Side-chain changes in a minibinder against a GUN4-like protein

The target, a GUN4-like domain-containing protein from Planktothrix: MSEVELLSDINANYTKLQQFLNDQQWQDANRETFTLIYKIANQKRGFLEQKSIYLLPCRDLCTIDQLWINASQEHFGFSIQAQILEKIMNDKNIDSQWYNEHLGVKIGWRIPKGGFVRYKDLIFDLSAPMGHLPCLMPEGEQWKNNNLYSEIGKIFCFLEKFEHCDYLGLCEQNRYQKVWMKNRFSTSV

The starting 65-residue minibinder: MKVLLIKYFILPGDKGYFVGAFVNYEDDNGKELRKYKRGLIRKKNRKEALKEAKKILKKLEKKFK

Structure prediction before any mutation:
Amino acid sequence: MSEVELLSDINANYTKLQQFLNDQQWQDANRETFTLIYKIANQKRGFLEQKSIYLLPCRDLCTIDQLWINASQEHFGFSIQAQILEKIMNDKNIDSQWYNEHLGVKIGWRIPKGGFVRYKDLIFDLSAPMGHLPCLMPEGEQWKNNNLYSEIGKIFCFLEKFEHCDYLGLCEQNRYQKVWMKNRFSTSV
Amino acid sequence: MKVLLIKYFILPGDKGYFVGAFVNYEDDNGKELRKYKRGLIRKKNRKEALKEAKKILKKLEKKFK
Repeated sequence: MSEVELLSDINANYTKLQQFLNDQQWQDANRETFTLIYKIANQKRGFLEQKSIYLLPCRDLCTIDQLWINASQEHFGFSIQAQILEKIMNDKNIDSQWYNEHLGVKIGWRIPKGGFVRYKDLIFDLSAPMGHLPCLMPEGEQWKNNNLYSEIGKIFCFLEKFEHCDYLGLCEQNRYQKVWMKNRFSTSV
Repeated sequence: MKVLLIKYFILPGDKGYFVGAFVNYEDDNGKELRKYKRGLIRKKNRKEALKEAKKILKKLEKKFK
């Protein structure tokens, strides 16, 4: 059975997300993650602002991330996406102005030399590229200008947030993040 | 202190590009760290973003030379 402690600084309930992930219901898990993050961030406009990522409670973010990582055997998760971005940034052969394009293709949100996928084109199973989920793109056609390009940039915000949470010692139960942070560069205070 | 890597970045933001630079360095105890220096104002097009990012990089390089 899952070893994931469902820690929350705001008394949020993650058992529904845990159930979806344990049952490999990837699309339902993605929808629940969208709902949880938007509720925690108190977003009323249908998109997650970059500043709101920095204000997410560390224990809650790390709980959500740990659930995704455990259920997907380290294939999906916000920290998986952040680590992929970090590797791209540290690659001397990748031109700094094209980080978002490289990241988009790597996690399957962008077609090489093409546009970004739509919600219906997301792959809700483990055949998807590493880091493909969670994807916080709104469903449907409500937003004609829905653009994963902006969502790719938010992965950097998550990277900085995870660095901050690690510095504060608030994600100790997330074994993946502990190993990652031990073996990488940290942002100095 | 030893500089390991220093680069600029351009990333999409909510209203255009946010830009900055980062340095990966080794402190006196051998611990590997990263520091960011970011622009305060978003740039609406890639050409402006590139110019600002390189300016921030030059400032960071002076600090870590």

The site combined target helices bearing Leu85, Met89, Tyr99, Tyr149 and Phe156 with loops carrying Lys92, Ser96 and Gln97. The binder faced it mainly with three strands. All structures and outcomes here were computed, not measured, and each variant was compared with the baseline, the best design up to that point.

Grafting p.Lys7Met, p.Asn24Phe, p.Glu32Asp and p.Leu33Ala onto the starting design greatly loosened its predicted grip. No reliable pose emerged. Binder Lys7 had hydrogen-bonded to the target's Tyr99 and nearby backbone, and Asn24 to Asn90. Methionine and phenylalanine cannot donate such bonds, a plausible cost, though no change was tested alone.

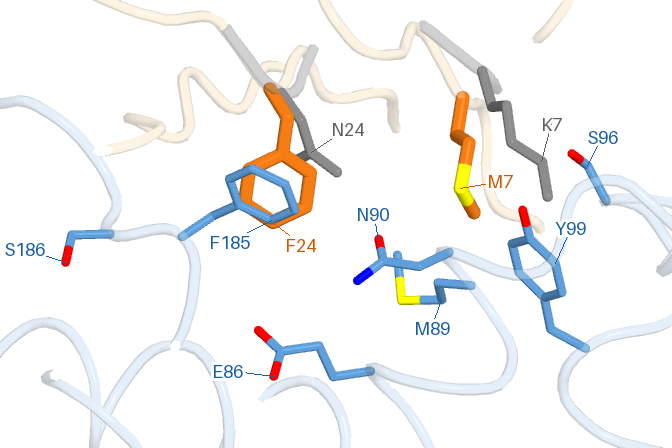
The changes p.Lys7Met and p.Asn24Phe laid onto the baseline pose near Asn90 and Tyr99, with old side chains gray, new ones orange and target residues blue. These views use one predicted model apiece and draw its polar contacts as dashes; some don't hold up in repeat predictions, and the text doesn't count them.

With p.Glu32Lys, predicted binding appeared unaffected. Both side chains lay against the target's Phe185, suggesting that charge mattered little at this spot on the third strand. The baseline stayed.

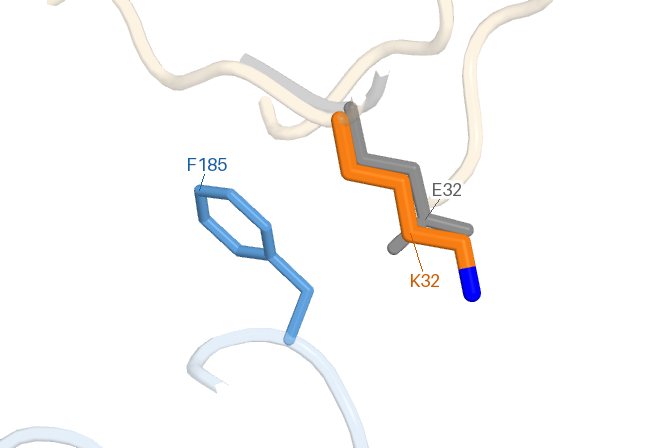
The change p.Glu32Lys beside target Phe185.

The change p.Leu5Tyr was predicted to reduce affinity. Tyrosine kept the first-strand leucine's packing against target Asn90 and Lys92 and added hydrogen bonds to Asn90, but binder Pro12 lost its backbone bond to Gln50. The larger ring may have nudged the strands out of place.

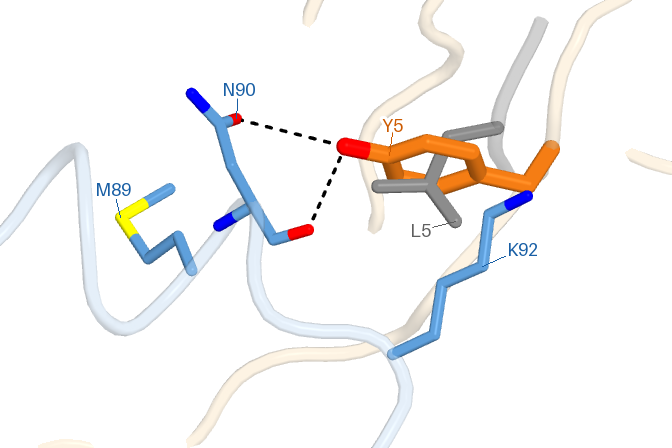
The change p.Leu5Tyr with target Met89, Asn90 and Lys92.

The variant with p.Leu5Thr, p.Asp14Pro, p.Arg34Asn and p.Arg46Asn performed far worse than the baseline in the model, and its placement was uncertain. It gave up binder Arg34, which had formed salt bridges with target Glu86 and Glu163, and Arg46, which had paired with Glu101. It also altered the residues touching Lys92 and Gln50, so the blame could not be apportioned.

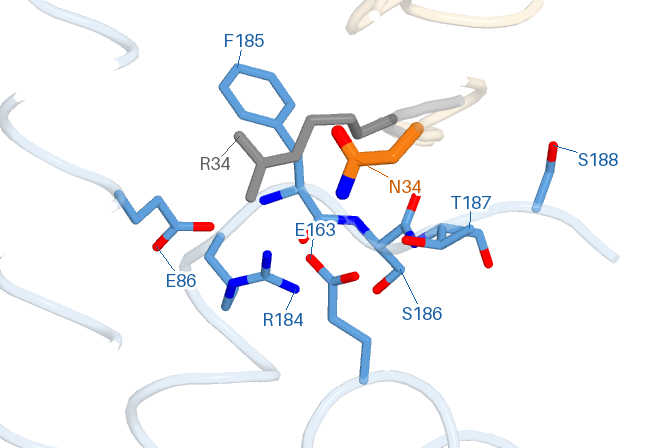
The change p.Arg34Asn laid onto the baseline pose near target Glu86, Glu163 and Arg184.

For p.Leu11Phe, p.Gly13Ala, p.Phe18Ile and p.Tyr36Trp together, the model indicated improved binding. On the first strand, Leu11 had packed only against target Phe156, whereas phenylalanine also reached Leu85, Met89 and Tyr99. Binder Trp36 kept the tyrosine's hydrogen bond to Glu163 and traded contact with Glu160 for Leu159. Ile18 still met Phe156, while Ala13 only grazed Gln50. Fuller coverage of the hydrophobic patch probably helped, and all four changes entered the new baseline.

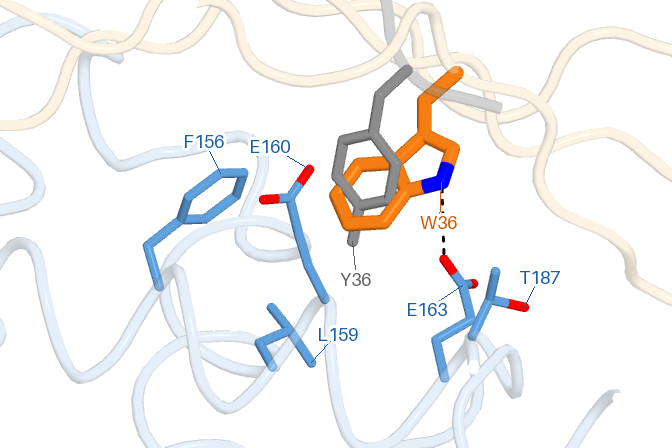
The change p.Tyr36Trp among target Phe156, Leu159, Glu160 and Glu163.

Adding p.Tyr8Phe, p.Phe9Met, p.Arg38His and p.Arg46Ile sharply weakened the modelled hold and left no trustworthy pose. Binder Phe9 had sat against target Met89, Tyr99 and Phe156, and a flexible methionine might fill that space less well than a ring. Tyr8 had contacted Ser96, and Arg46 the backbone of Gln97, so several losses could have combined.

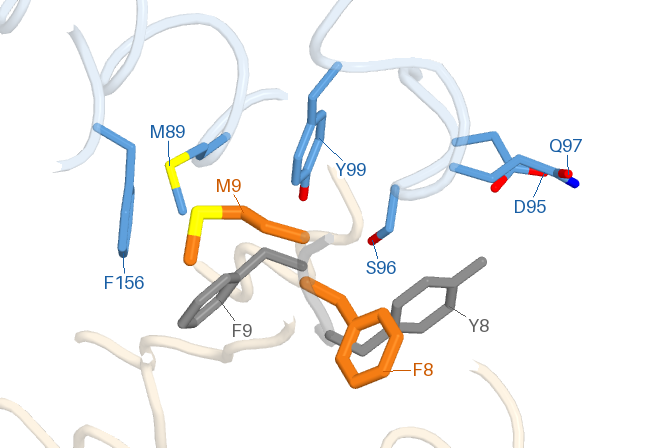
The changes p.Phe9Met and p.Tyr8Phe laid onto the baseline pose near target Met89, Ser96, Tyr99 and Phe156.

With the reversion p.Phe11Leu, computed binding appeared diminished. Leucine retained target Phe156 but no longer reached Leu85, Met89 or Tyr99. This isolated one of the four adopted changes and supported the idea that the larger aromatic side chain was needed to span the patch. Phe11 stayed.

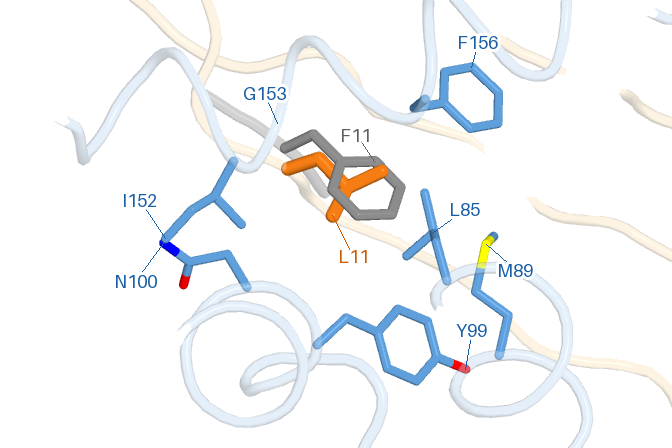
The change p.Phe11Leu among target Leu85, Met89, Tyr99 and Phe156.

Together, p.Ala13Met, p.Glu32Asp, p.Arg34Asp and p.Arg38Met were predicted to preserve affinity. The binder shifted, and its positions 32, 34 and 38 made no lasting contact. Met13, however, nestled against target Gln50, Gly153, Lys154 and Cys157, and binder Lys35 picked up the salt bridge to Glu86. These gains may have offset the losses, so Arg34 looked dispensable in this setting. The baseline was kept.

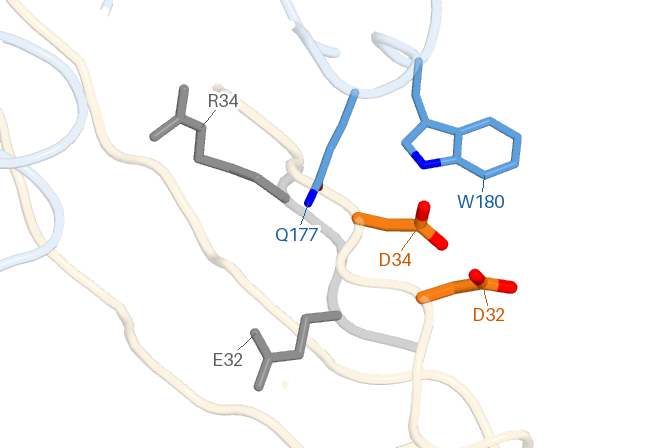
The changes p.Arg34Asp and p.Glu32Asp, with the old binder laid onto the new pose, near target Gln177 and Trp180.

The variant carrying p.Pro12Lys, p.Ala13Arg, p.Tyr17Asn and p.Glu32Asp fared far worse in the prediction. Binder Pro12 had fitted against target Asn100, Tyr149, Ser150 and Gly153, of which lysine kept only Tyr149. Arg13 hydrogen-bonded to Gln50, but neighbouring Asp14 lost its hold there, and Asn17 and Asp32 made no stable contact. Losing the compact proline was one likely contributor.

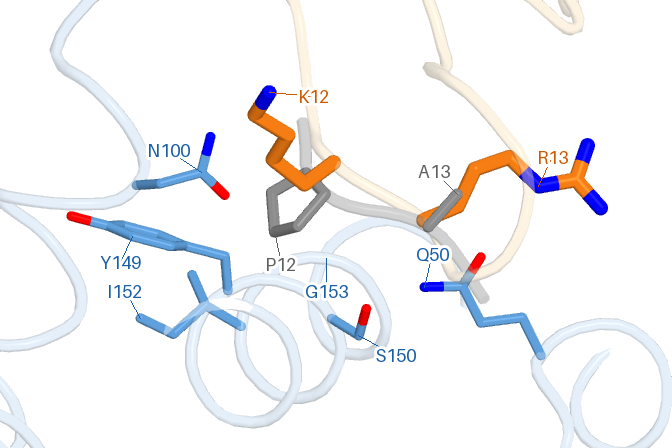
The changes p.Pro12Lys and p.Ala13Arg near target Gln50, Asn100, Tyr149 and Gly153.

Modelling p.Arg46Tyr gave essentially unaltered binding. The arginine, on the binder's helix, had hydrogen-bonded to the backbone of target Gln97, which tyrosine merely brushed. That bond evidently added little, and the baseline stood.

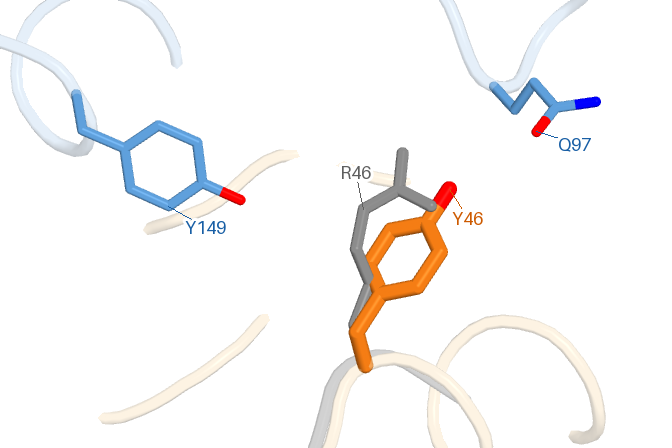
The change p.Arg46Tyr near target Gln97 and Tyr149.

Introducing p.Ile41Glu improved the predicted grip. Neither side chain at this binder loop position made lasting contact with the target, and the only gain was binder Leu33 resting against Ser186. The contacts did not explain the result. Glu41 joined the baseline.

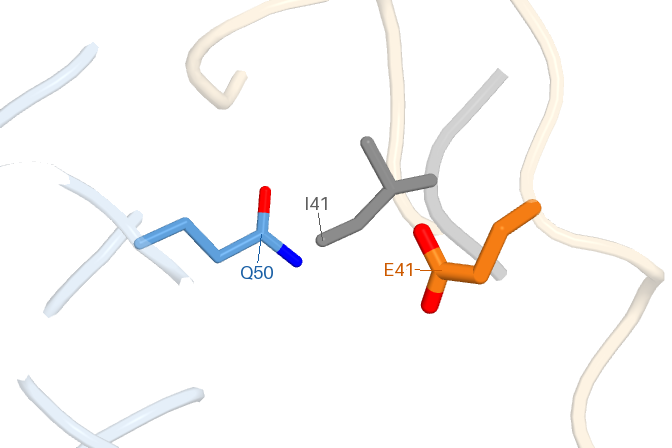
The change p.Ile41Glu, with target Gln50.

In the presence of p.Phe9His, p.Phe11Leu, p.Pro12Asp and p.Ala13Met, modelled binding appeared greatly diminished. Binder His9 kept the phenylalanine's partners but put a more polar ring among them, while Leu11 lost target Leu85, Met89 and Gly153. Asp12 hydrogen-bonded to Asn100 and Tyr149 at the expense of most of the proline's packing, and Met13 touched Gly153. The new polar bonds apparently could not make up for a weaker hydrophobic centre.

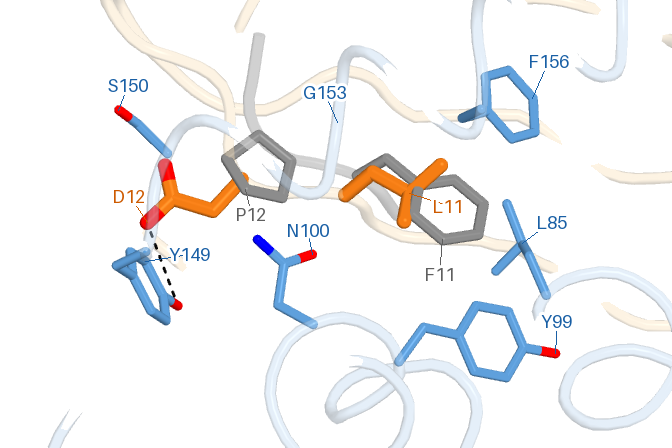
The changes p.Phe11Leu and p.Pro12Asp near target Leu85, Tyr99, Asn100, Tyr149 and Phe156.

The combination of p.Pro12Ser, p.Ile18Phe, p.Glu32Ile and p.Lys35Val was expected to lower affinity. Binder Ser12 packed only against target Tyr149, and the adjoining loop lost its bonds to Ser150 and Gln50. Phe18 met Phe156 as isoleucine had, Ile32 reached Phe185, and Val35 stayed clear of the target. The proline's rigidity may have held that loop in place, though it was never replaced alone.

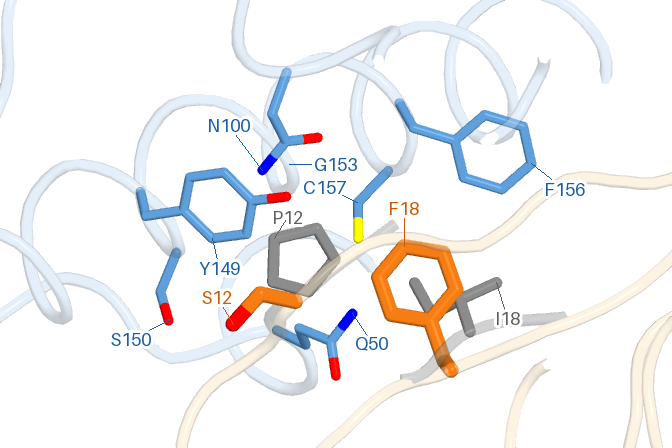
The changes p.Pro12Ser and p.Ile18Phe near target Tyr149, Ser150 and Phe156.

The variant with p.Leu5Glu, p.Tyr8Asp, p.Ala13Asp and p.Leu33Tyr did worse than the baseline in the model. Binder Glu5 gave up the packing against target Asn90 and Lys92. Asp8 hydrogen-bonded to Ser96 but lacked the tyrosine's broad contact with Ser96 and Gln97, and Tyr33 left Ser186. Asp13 gained contact with Gln50 and Lys154, seemingly too little to compensate.

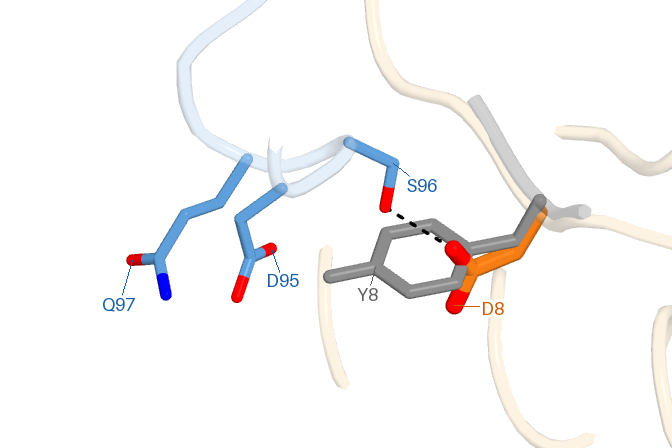
The change p.Tyr8Asp beside target Asp95, Ser96 and Gln97.

For p.Gly39Lys, the computed result was impaired binding. Neither residue made sustained contact with the target, yet binder Ala13 and Tyr17 lost hydrogen bonds to Ser150 and Tyr149. Glycine permits backbone angles that other residues resist, so the change may have reshaped this binder loop.

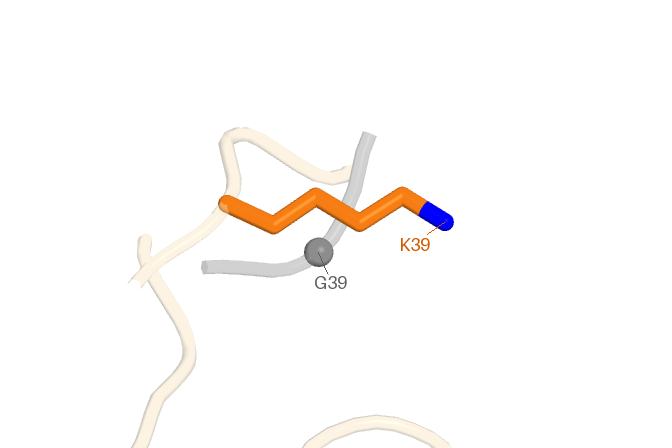
The change p.Gly39Lys, with no target residue close enough to be drawn.

Placing p.Leu5Lys on the baseline greatly loosened its predicted grip. Lysine still touched target Asn90 but left Lys92, perhaps repelled by the like charge. Binder Lys7 lost its bonds to Ile94 and Tyr99, and Tyr8 exchanged its backbone bond to Ser96 for bonds to Asn93 and Ile94, suggesting that the first strand had slipped. Since tyrosine had also done worse here, leucine's size and shape probably mattered as well as its neutrality.

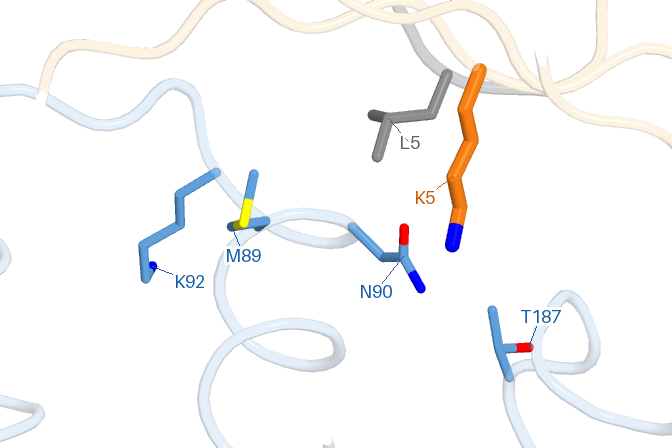
The change p.Leu5Lys with target Met89, Asn90 and Lys92.

The best design carried p.Leu11Phe, p.Gly13Ala, p.Phe18Ile, p.Tyr36Trp and p.Ile41Glu. It was predicted to bind better than the starting design, with a confidently modelled interface.

Its sequence: MKVLLIKYFIFPADKGYIVGAFVNYEDDNGKELRKWKRGLERKKNRKEALKEAKKILKKLEKKFK

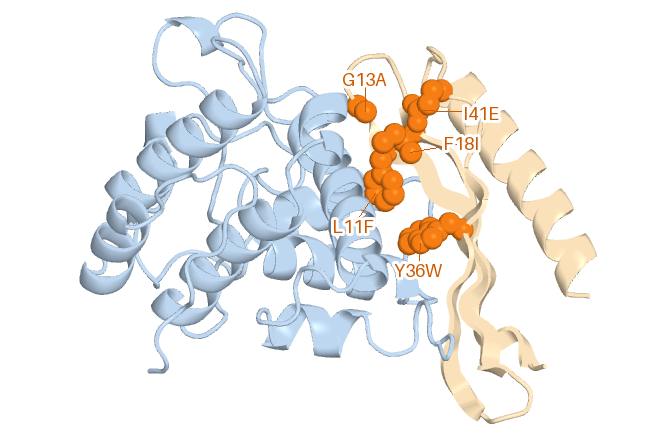
The final complex, with the target pale blue, the binder pale orange and side chains that differ from the start as orange spheres.

Overall, the predictions favored a binder that covered the target's Leu85, Met89, Tyr99 and Phe156 with large hydrophobic side chains. Phenylalanine at binder position 11 had the most direct support, and Phe9, Ile18 and Trp36 completed the cluster. Along the first strand, they favored leucine at 5 against Asn90 and Lys92. On less direct evidence, they also favored Lys7 as a hydrogen-bond donor, Tyr8 along Ser96 and Gln97, and a compact proline at 12 against Tyr149 and Gly153. Away from the interface, Gly39 and Glu41 were preferred for less certain reasons, while positions 32 and 46 tolerated some substitution. The changes to avoid, by these predictions, were shrinking Phe11, putting charge or a bulky ring at 5, giving Gly39 a lysine side chain, and trading close packing at positions 9 to 12 for polar contacts.